# A helical minibinder on a NUDIX protein

The surface in question belongs to a NUDIX domain-containing protein from Hyphomicrobiales. It takes in an N-terminal helix rich in phenylalanine and leucine, several loops bearing polar and aromatic side chains, and a glycine-rich strand with glutamates nearby. A two-helix minibinder of 68 residues lies across it.

Target: MSFRTRLFHLFFILTRPVTLGARAMVIDADERVLLVRHTYVPGWHLPGGGVEPGETALDCVIREVREEGNVVVDGEMVLHGLFHNNGASRRDHVAVYVCRTITRRAPKRPDREIAAADFFALDGLPEGTTPATRRRIEEWRTGHPPAARW

Starting binder: SSMLRRILRFLAIIQISEALKAASEKIIKENAGGDKELVDDARLLVAMASVIIPQYTEDYENSFKADQ

Folding the sequences together gives this model.
Amino acid sequence: MSFRTRLFHLFFILTRPVTLGARAMVIDADERVLLVRHTYVPGWHLPGGGVEPGETALDCVIREVREEGNVVVDGEMVLHGLFHNNGASRRDHVAVYVCRTITRRAPKRPDREIAAADFFALDGLPEGTTPATRRRIEEWRTGHPPAARW
Amino acid sequence: SSMLRRILRFLAIIQISEALKAASEKIIKENAGGDKELVDDARLLVAMASVIIPQYTEDYENSFKADQ
Repeated sequence: MSFRTRLFHLFFILTRPVTLGARAMVIDADERVLLVRHTYVPGWHLPGGGVEPGETALDCVIREVREEGNVVVDGEMVLHGLFHNNGASRRDHVAVYVCRTITRRAPKRPDREIAAADFFALDGLPEGTTPATRRRIEEWRTGHPPAARW
Repeated sequence: SSMLRRILRFLAIIQISEALKAASEKIIKENAGGDKELVDDARLLVAMASVIIPQYTEDYENSFKADQ
């Protein structure tokens, strides 16, 4: 394989693929939603992250909810929507799953990446909850069709 | 942790691409009128880096916005 062919292949690998993230609306028995606050970005967000090679989006949700919120998802996960996340990247897409069958463990202890994680009432979301997070929750609460954009 | 790894990946790609672009621009300048194949390869690297850098810079900068 020529040097130029390897360069074009690398270029296409870097510029053509889309990326997929998965986030969760984790709802407890009291109809509260799990939100997280990272140490390196402002605001309260739905827990989640990038889907890695070799895992499903559902695997990603389970992993990220455990890592970021110390919550075990042990039941059905229902897809709420799939969103083009143009604000992060023209190539980025985010799936949101609703997770109601959970086991809460000890409260998440802050670490280098997560400053706080807690459950909040759906009608009393904390100050600094991001607009995208508010939009997803409102869509689900009211039964409105999910948007196409994040 | 996967969000942090993604941000770090963006940064690494930007920095490597910037360094390759700068090195390739130097090769073009220093070899004007010389090895045509070397200069053509360096020009290709500059062109590719010039597409990669702004795309990943946008992704990196957007990673810190509150509306994610």

All structures and outcomes here are computed, so every change in binding is a prediction rather than a measurement. Each variant is compared with the working design, the best one up to that point.

## 1. L45Q and Q55L

With L45Q and Q55L, the variant comes out far behind in the prediction. In the binder's second helix, Leu45 originally rests on target Leu7 and Gln55 on target Arg91. The variant has no reliable placement, but a polar amide is plausibly a poor partner for Leu7.

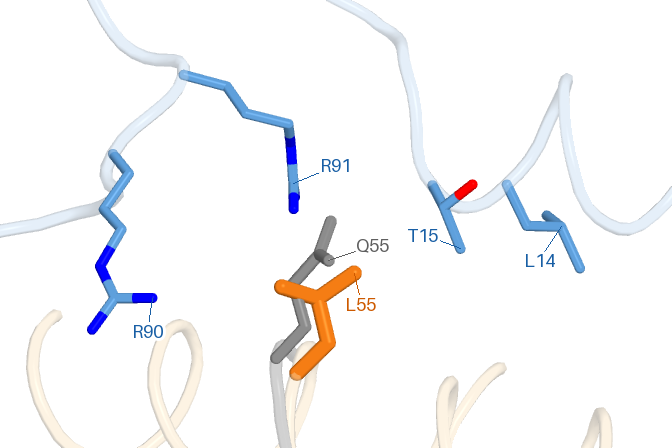
Q55L near target Leu14, Thr15, Arg90 and Arg91, with the old side chain gray, the new one orange and target residues blue. These views use one predicted model apiece and draw its polar contacts as dashes; only those that persist from model to model count as bonds in the text.

## 2. M48I and D59H

The pair M48I and D59H scores below the working design. Binder Met48 spans target Leu7, Phe8 and Phe11, while binder Asp59 hydrogen-bonds to target Ser89 and forms a salt bridge with Arg91. The new pose is uncertain; either isoleucine's shorter reach or the missing negative charge could be responsible.

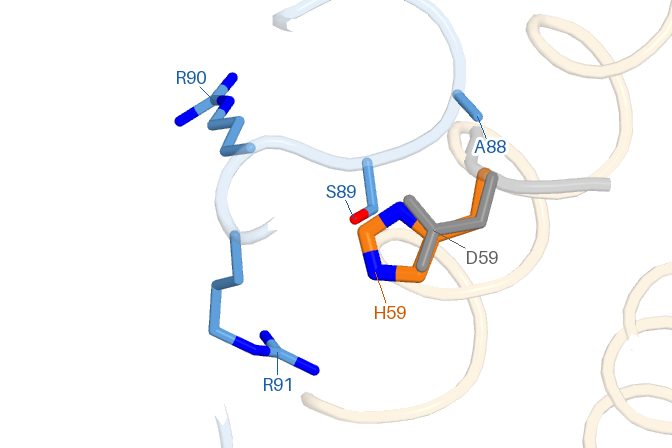
D59H beside target Ala88, Ser89, Arg90 and Arg91.

## 3. Q55L and N62F

Together, Q55L and N62F are predicted to be harmless, though no improvement, and are not kept. Binder Leu55 retains contact with target Arg91 and adds Thr15. Binder Phe62 covers more of the target loop from Asn85 to Ser89 but gives up Asn62's hydrogen bond to the Gly87 backbone. Gains and losses may cancel.

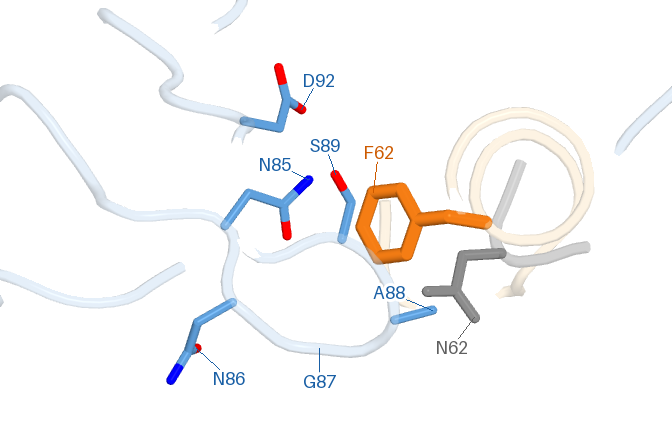
N62F along the target loop from Asn85 to Ser89, with Asp92.

## 4. S1E and F64Y

Combining S1E with F64Y puts the variant behind in the prediction, without a dependable pose. The backbone of binder Ser1 hydrogen-bonds to target Glu113, so a glutamate here may be repelled. Binder Phe64 only grazes target Tyr40, Val41 and Pro42, and the effect of adding a hydroxyl is unresolved.

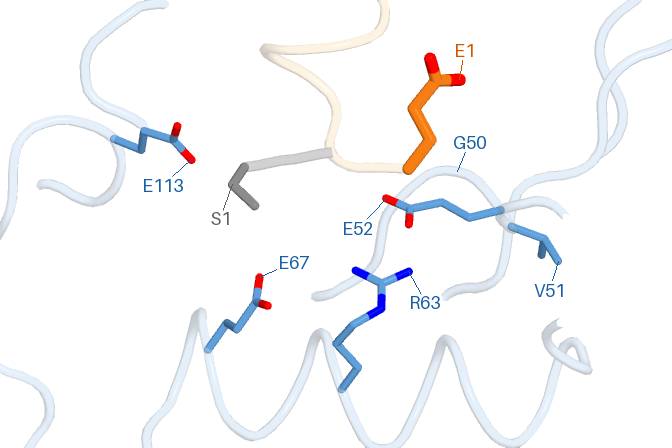
S1E, laid onto the earlier design's pose, among target Glu52, Arg63, Glu67 and Glu113.

## 5. M3I and Y56E

M3I and Y56E are jointly predicted to be very harmful. Binder Met3 leans on target Tyr40; binder Tyr56 lies against target Leu14 and Arg91 and hydrogen-bonds to the Leu14 backbone. Glutamate could hardly replace that ring and its hydroxyl, but with two edits and no trustworthy pose, the cause stays open.

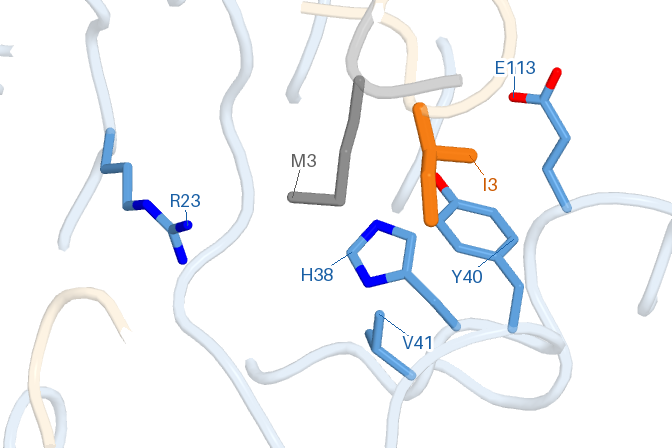
M3I, laid onto the earlier design's pose, near target His38, Tyr40 and Val41.

## 6. D41Q and F64Y

The variant carrying D41Q and F64Y scores far below the working design and cannot be placed with confidence. Binder Asp41 touches target Phe3 and forms a salt bridge with Arg4, which neutral glutamine cannot do. F64Y also appears in variant 4, so it may share the blame.

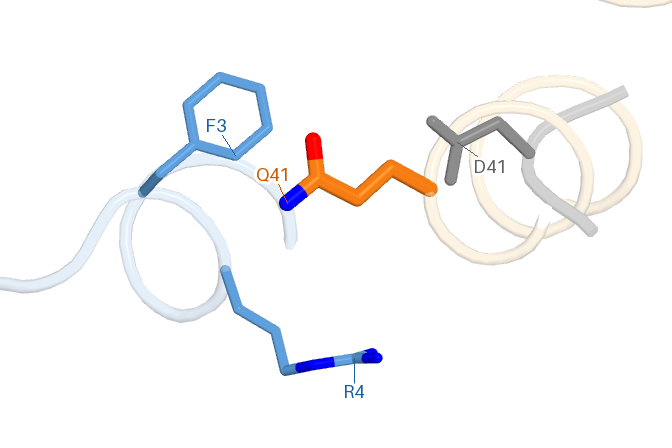
D41Q beside target Phe3 and Arg4.

## 7. L45V and Q55L

With L45V and Q55L, the variant comes out ahead in the prediction and becomes the working design. Binder Val45 preserves the contact with target Leu7, and binder Leu55 again meets target Thr15 and Arg91. Variant 1 differs only in having glutamine at position 45, which suggests that Leu7 needs a nonpolar neighbor.

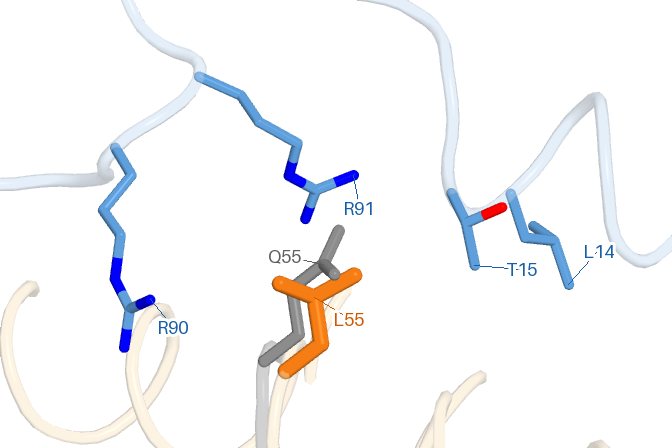
Q55L with target Leu14, Thr15, Arg90 and Arg91.

## 8. M3L and M48R

M3L with M48R falls far behind in the prediction. Binder Met3 sits against target Tyr40 and Val41, and leucine is a mild substitute. Arginine in place of binder Met48 would bring a charge to target Leu7, Phe8 and Phe11. That seems the likelier problem, although no credible pose emerges to support it.

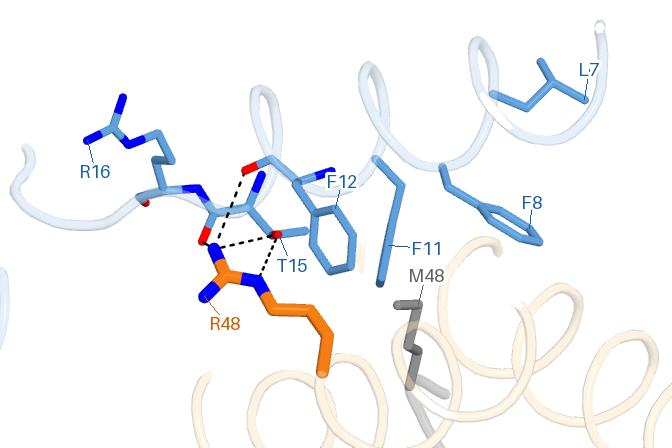
M48R facing target Leu7, Phe8, Phe11 and Phe12.

## 9. L4F and D59G

The edits L4F and D59G together score below the working design. Binder Phe4 keeps leucine's contacts with target Tyr40 and Glu113. Binder Gly59 merely brushes target Ala88, losing the hydrogen bond to Ser89 and the salt bridge to Arg91; binder Leu55 and Tyr56 also stop packing against Arg91. The weakened hold on this loop probably matters most.

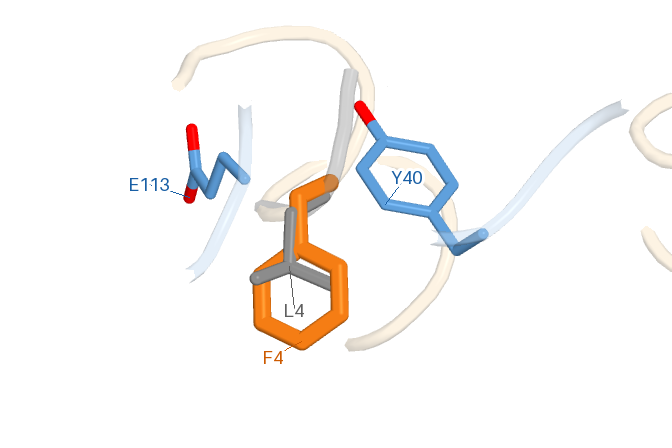
L4F beside target Tyr40 and Glu113.

## 10. M3R and N62Q

M3R and N62Q leave the prediction about level and are set aside. Binder Arg3 lies against target His38 and Tyr40, but near the like charge of target Arg23. Binder Gln62 still touches target Gly87 and Ala88, without asparagine's hydrogen bond. As in variant 3, losing that bond brings no net penalty.

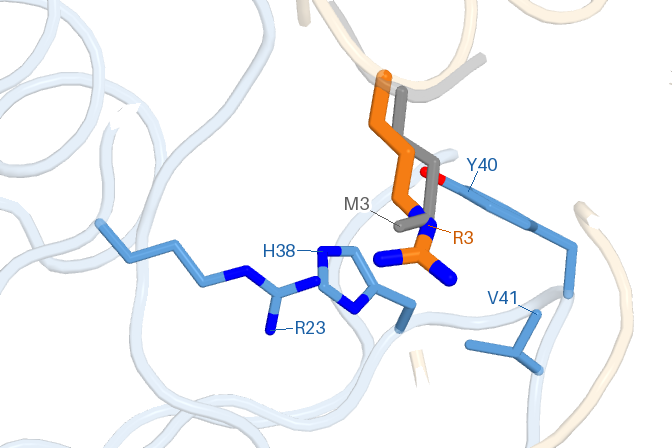
M3R among target Arg23, His38, Tyr40 and Val41.

## 11. E18K and L55Q

Making E18K and L55Q is predicted to be neutral, and the working design stands. Binder position 18 has no lasting target contact with either charge. Restored binder Gln55 only skims target Leu14, Thr15 and Arg91, so leucine's closer packing appears to be worth little.

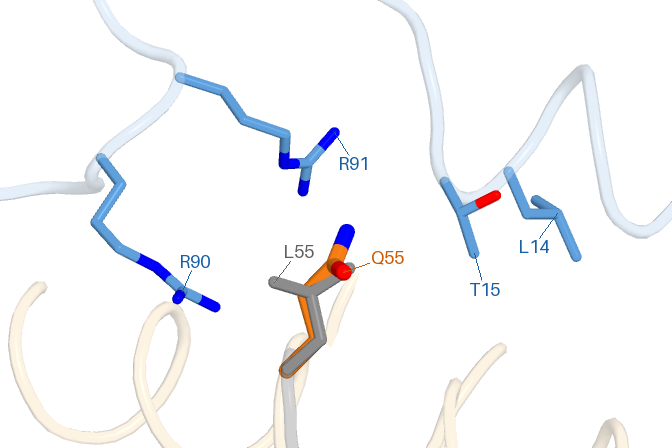
L55Q near target Leu14, Thr15, Arg90 and Arg91.

## 12. M3R and D40S

The combination of M3R and D40S is predicted to be helpful, and both are carried forward. Binder Ser40 hydrogen-bonds to target Arg4, which the aspartate scarcely reached. Binder Arg3 again meets target His38 and Tyr40. Elsewhere, binder Phe64 settles on Tyr40 and binder Asp67 pairs with target Arg23, perhaps offsetting the repulsion from Arg3. Variant 10 hints that Ser40 contributes, but neither edit is tested alone.

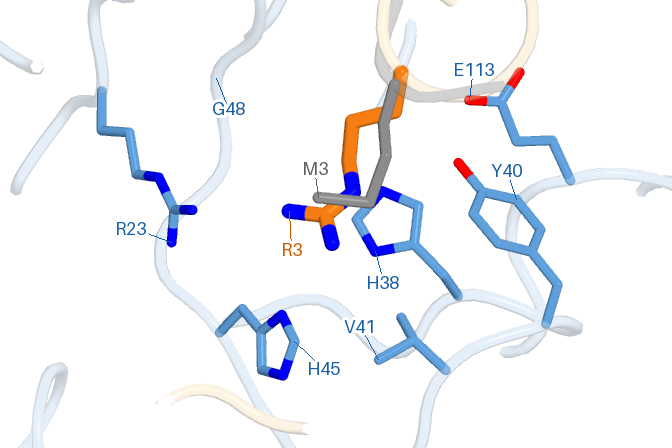
M3R surrounded by target Arg23, His38, Tyr40, His45 and Glu113.

## 13. F10K and L11K

Introducing F10K and L11K gives a variant that scores above the working design and replaces it. Neither position, in the binder's first helix, touches the target steadily before or after, so direct contacts do not explain the gain. Lysines may suit the helix better or shift its seating: binder Ser2 now packs against target Glu52, while binder Arg6 contacts target Gly50 and hydrogen-bonds to the Leu20 backbone.

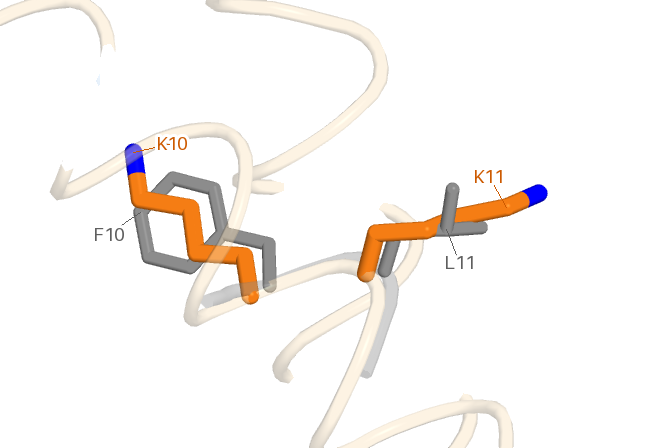
F10K and L11K, with no target residue close enough to be drawn.

## 14. R3L and I13K

R3L and I13K come out behind in the prediction. Binder Leu3 escapes the charge of target Arg23 but leaves His38 and Tyr40 for Gly49. Binder Lys13 still touches target Leu14, though its charge may suit that neighbor less well than isoleucine does. Binder Arg6 also trades its hydrogen bonds to the backbone of target Leu20 and Val51 for one to Thr19.

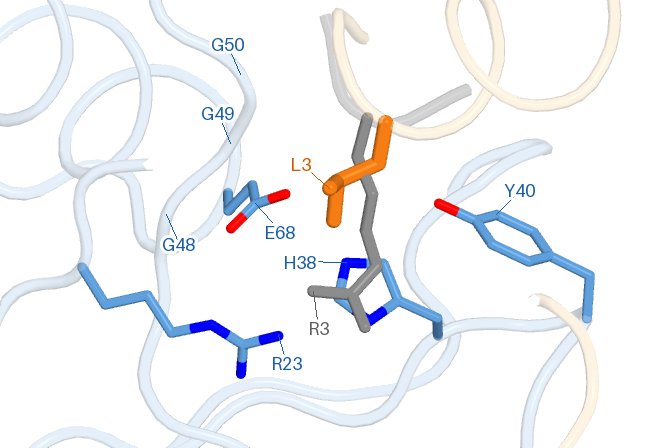
R3L near target Arg23, His38, Tyr40 and Gly49.

## 15. I7R and V51A

Taken together, I7R and V51A are predicted to be strongly harmful. Both contacts persist: binder position 7 with target Tyr40, and binder position 51 with target Phe11. However, binder Arg3 moves from Tyr40 toward target Gly48, and binder Arg6 loses its bond to target Leu20. Another positive charge may unsettle the first helix, while alanine offers Phe11 less surface.

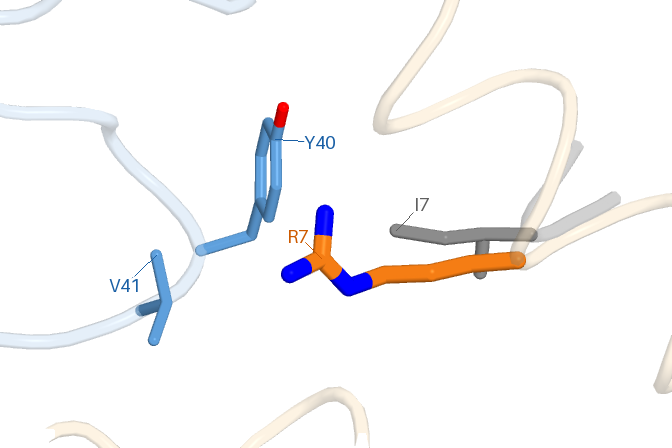
I7R beside target Tyr40 and Val41.

## 16. L44F and I52V

The variant with L44F and I52V scores below the working design. Binder Phe44 keeps leucine's partners, target Arg4, Leu7 and Phe8, and binder Val52 retains target Phe11 while adding Leu14. Binder Asn62 loses a hydrogen bond to the backbone of target Ala88. These small changes do not clearly explain the drop; side-chain shape may matter.

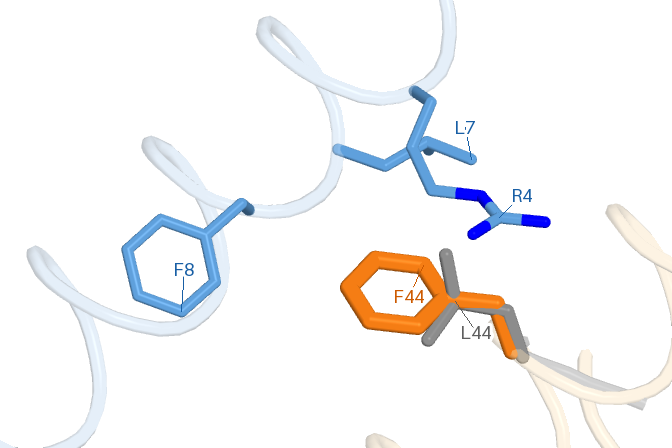
L44F against target Arg4, Leu7 and Phe8.

## What the target wants from a binder

The best design is variant 13, which carries M3R, F10K, L11K, D40S, L45V and Q55L and comes out far ahead of the starting binder in the prediction.

Final binder: SSRLRRILRKKAIIQISEALKAASEKIIKENAGGDKELVSDARLVVAMASVIIPLYTEDYENSFKADQ

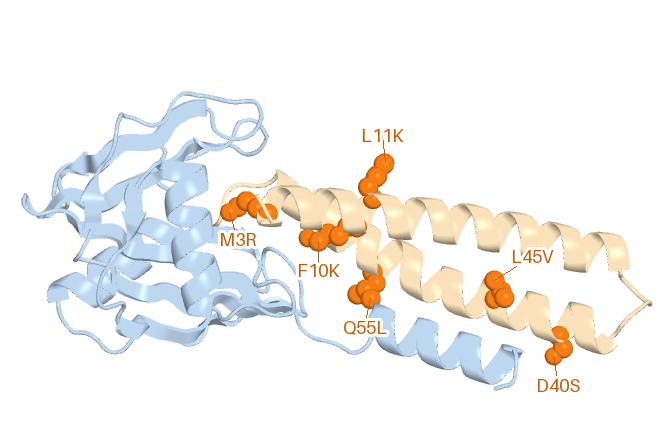
The final complex, with the target pale blue, the binder pale orange and side chains that differ from the start as orange spheres.

The predictions favor a nonpolar stripe of binder Leu44, Val45, Met48, Val51 and Ile52 against target Leu7, Phe8 and Phe11. Polar anchors flank it: binder Ser40 and Asp41 at target Arg4, Tyr56 at the target Leu14 backbone, and Asp59 at target Ser89 and Arg91. On the binder's first helix, they favor Arg3 and Ile7 against target Tyr40, Ser1 and Ser2 near the target's glutamates, and lysines at the noncontacting positions 10 and 11. Binder positions 18, 55 and 62 appear tolerant.

The clearest thing to avoid is glutamine at binder position 45. Variants also fare worse in the prediction when they put charge into the stripe, remove the acid at 41 or 59, or replace Ile7 or Tyr56 with a charged residue, though each of these warnings rests on paired edits.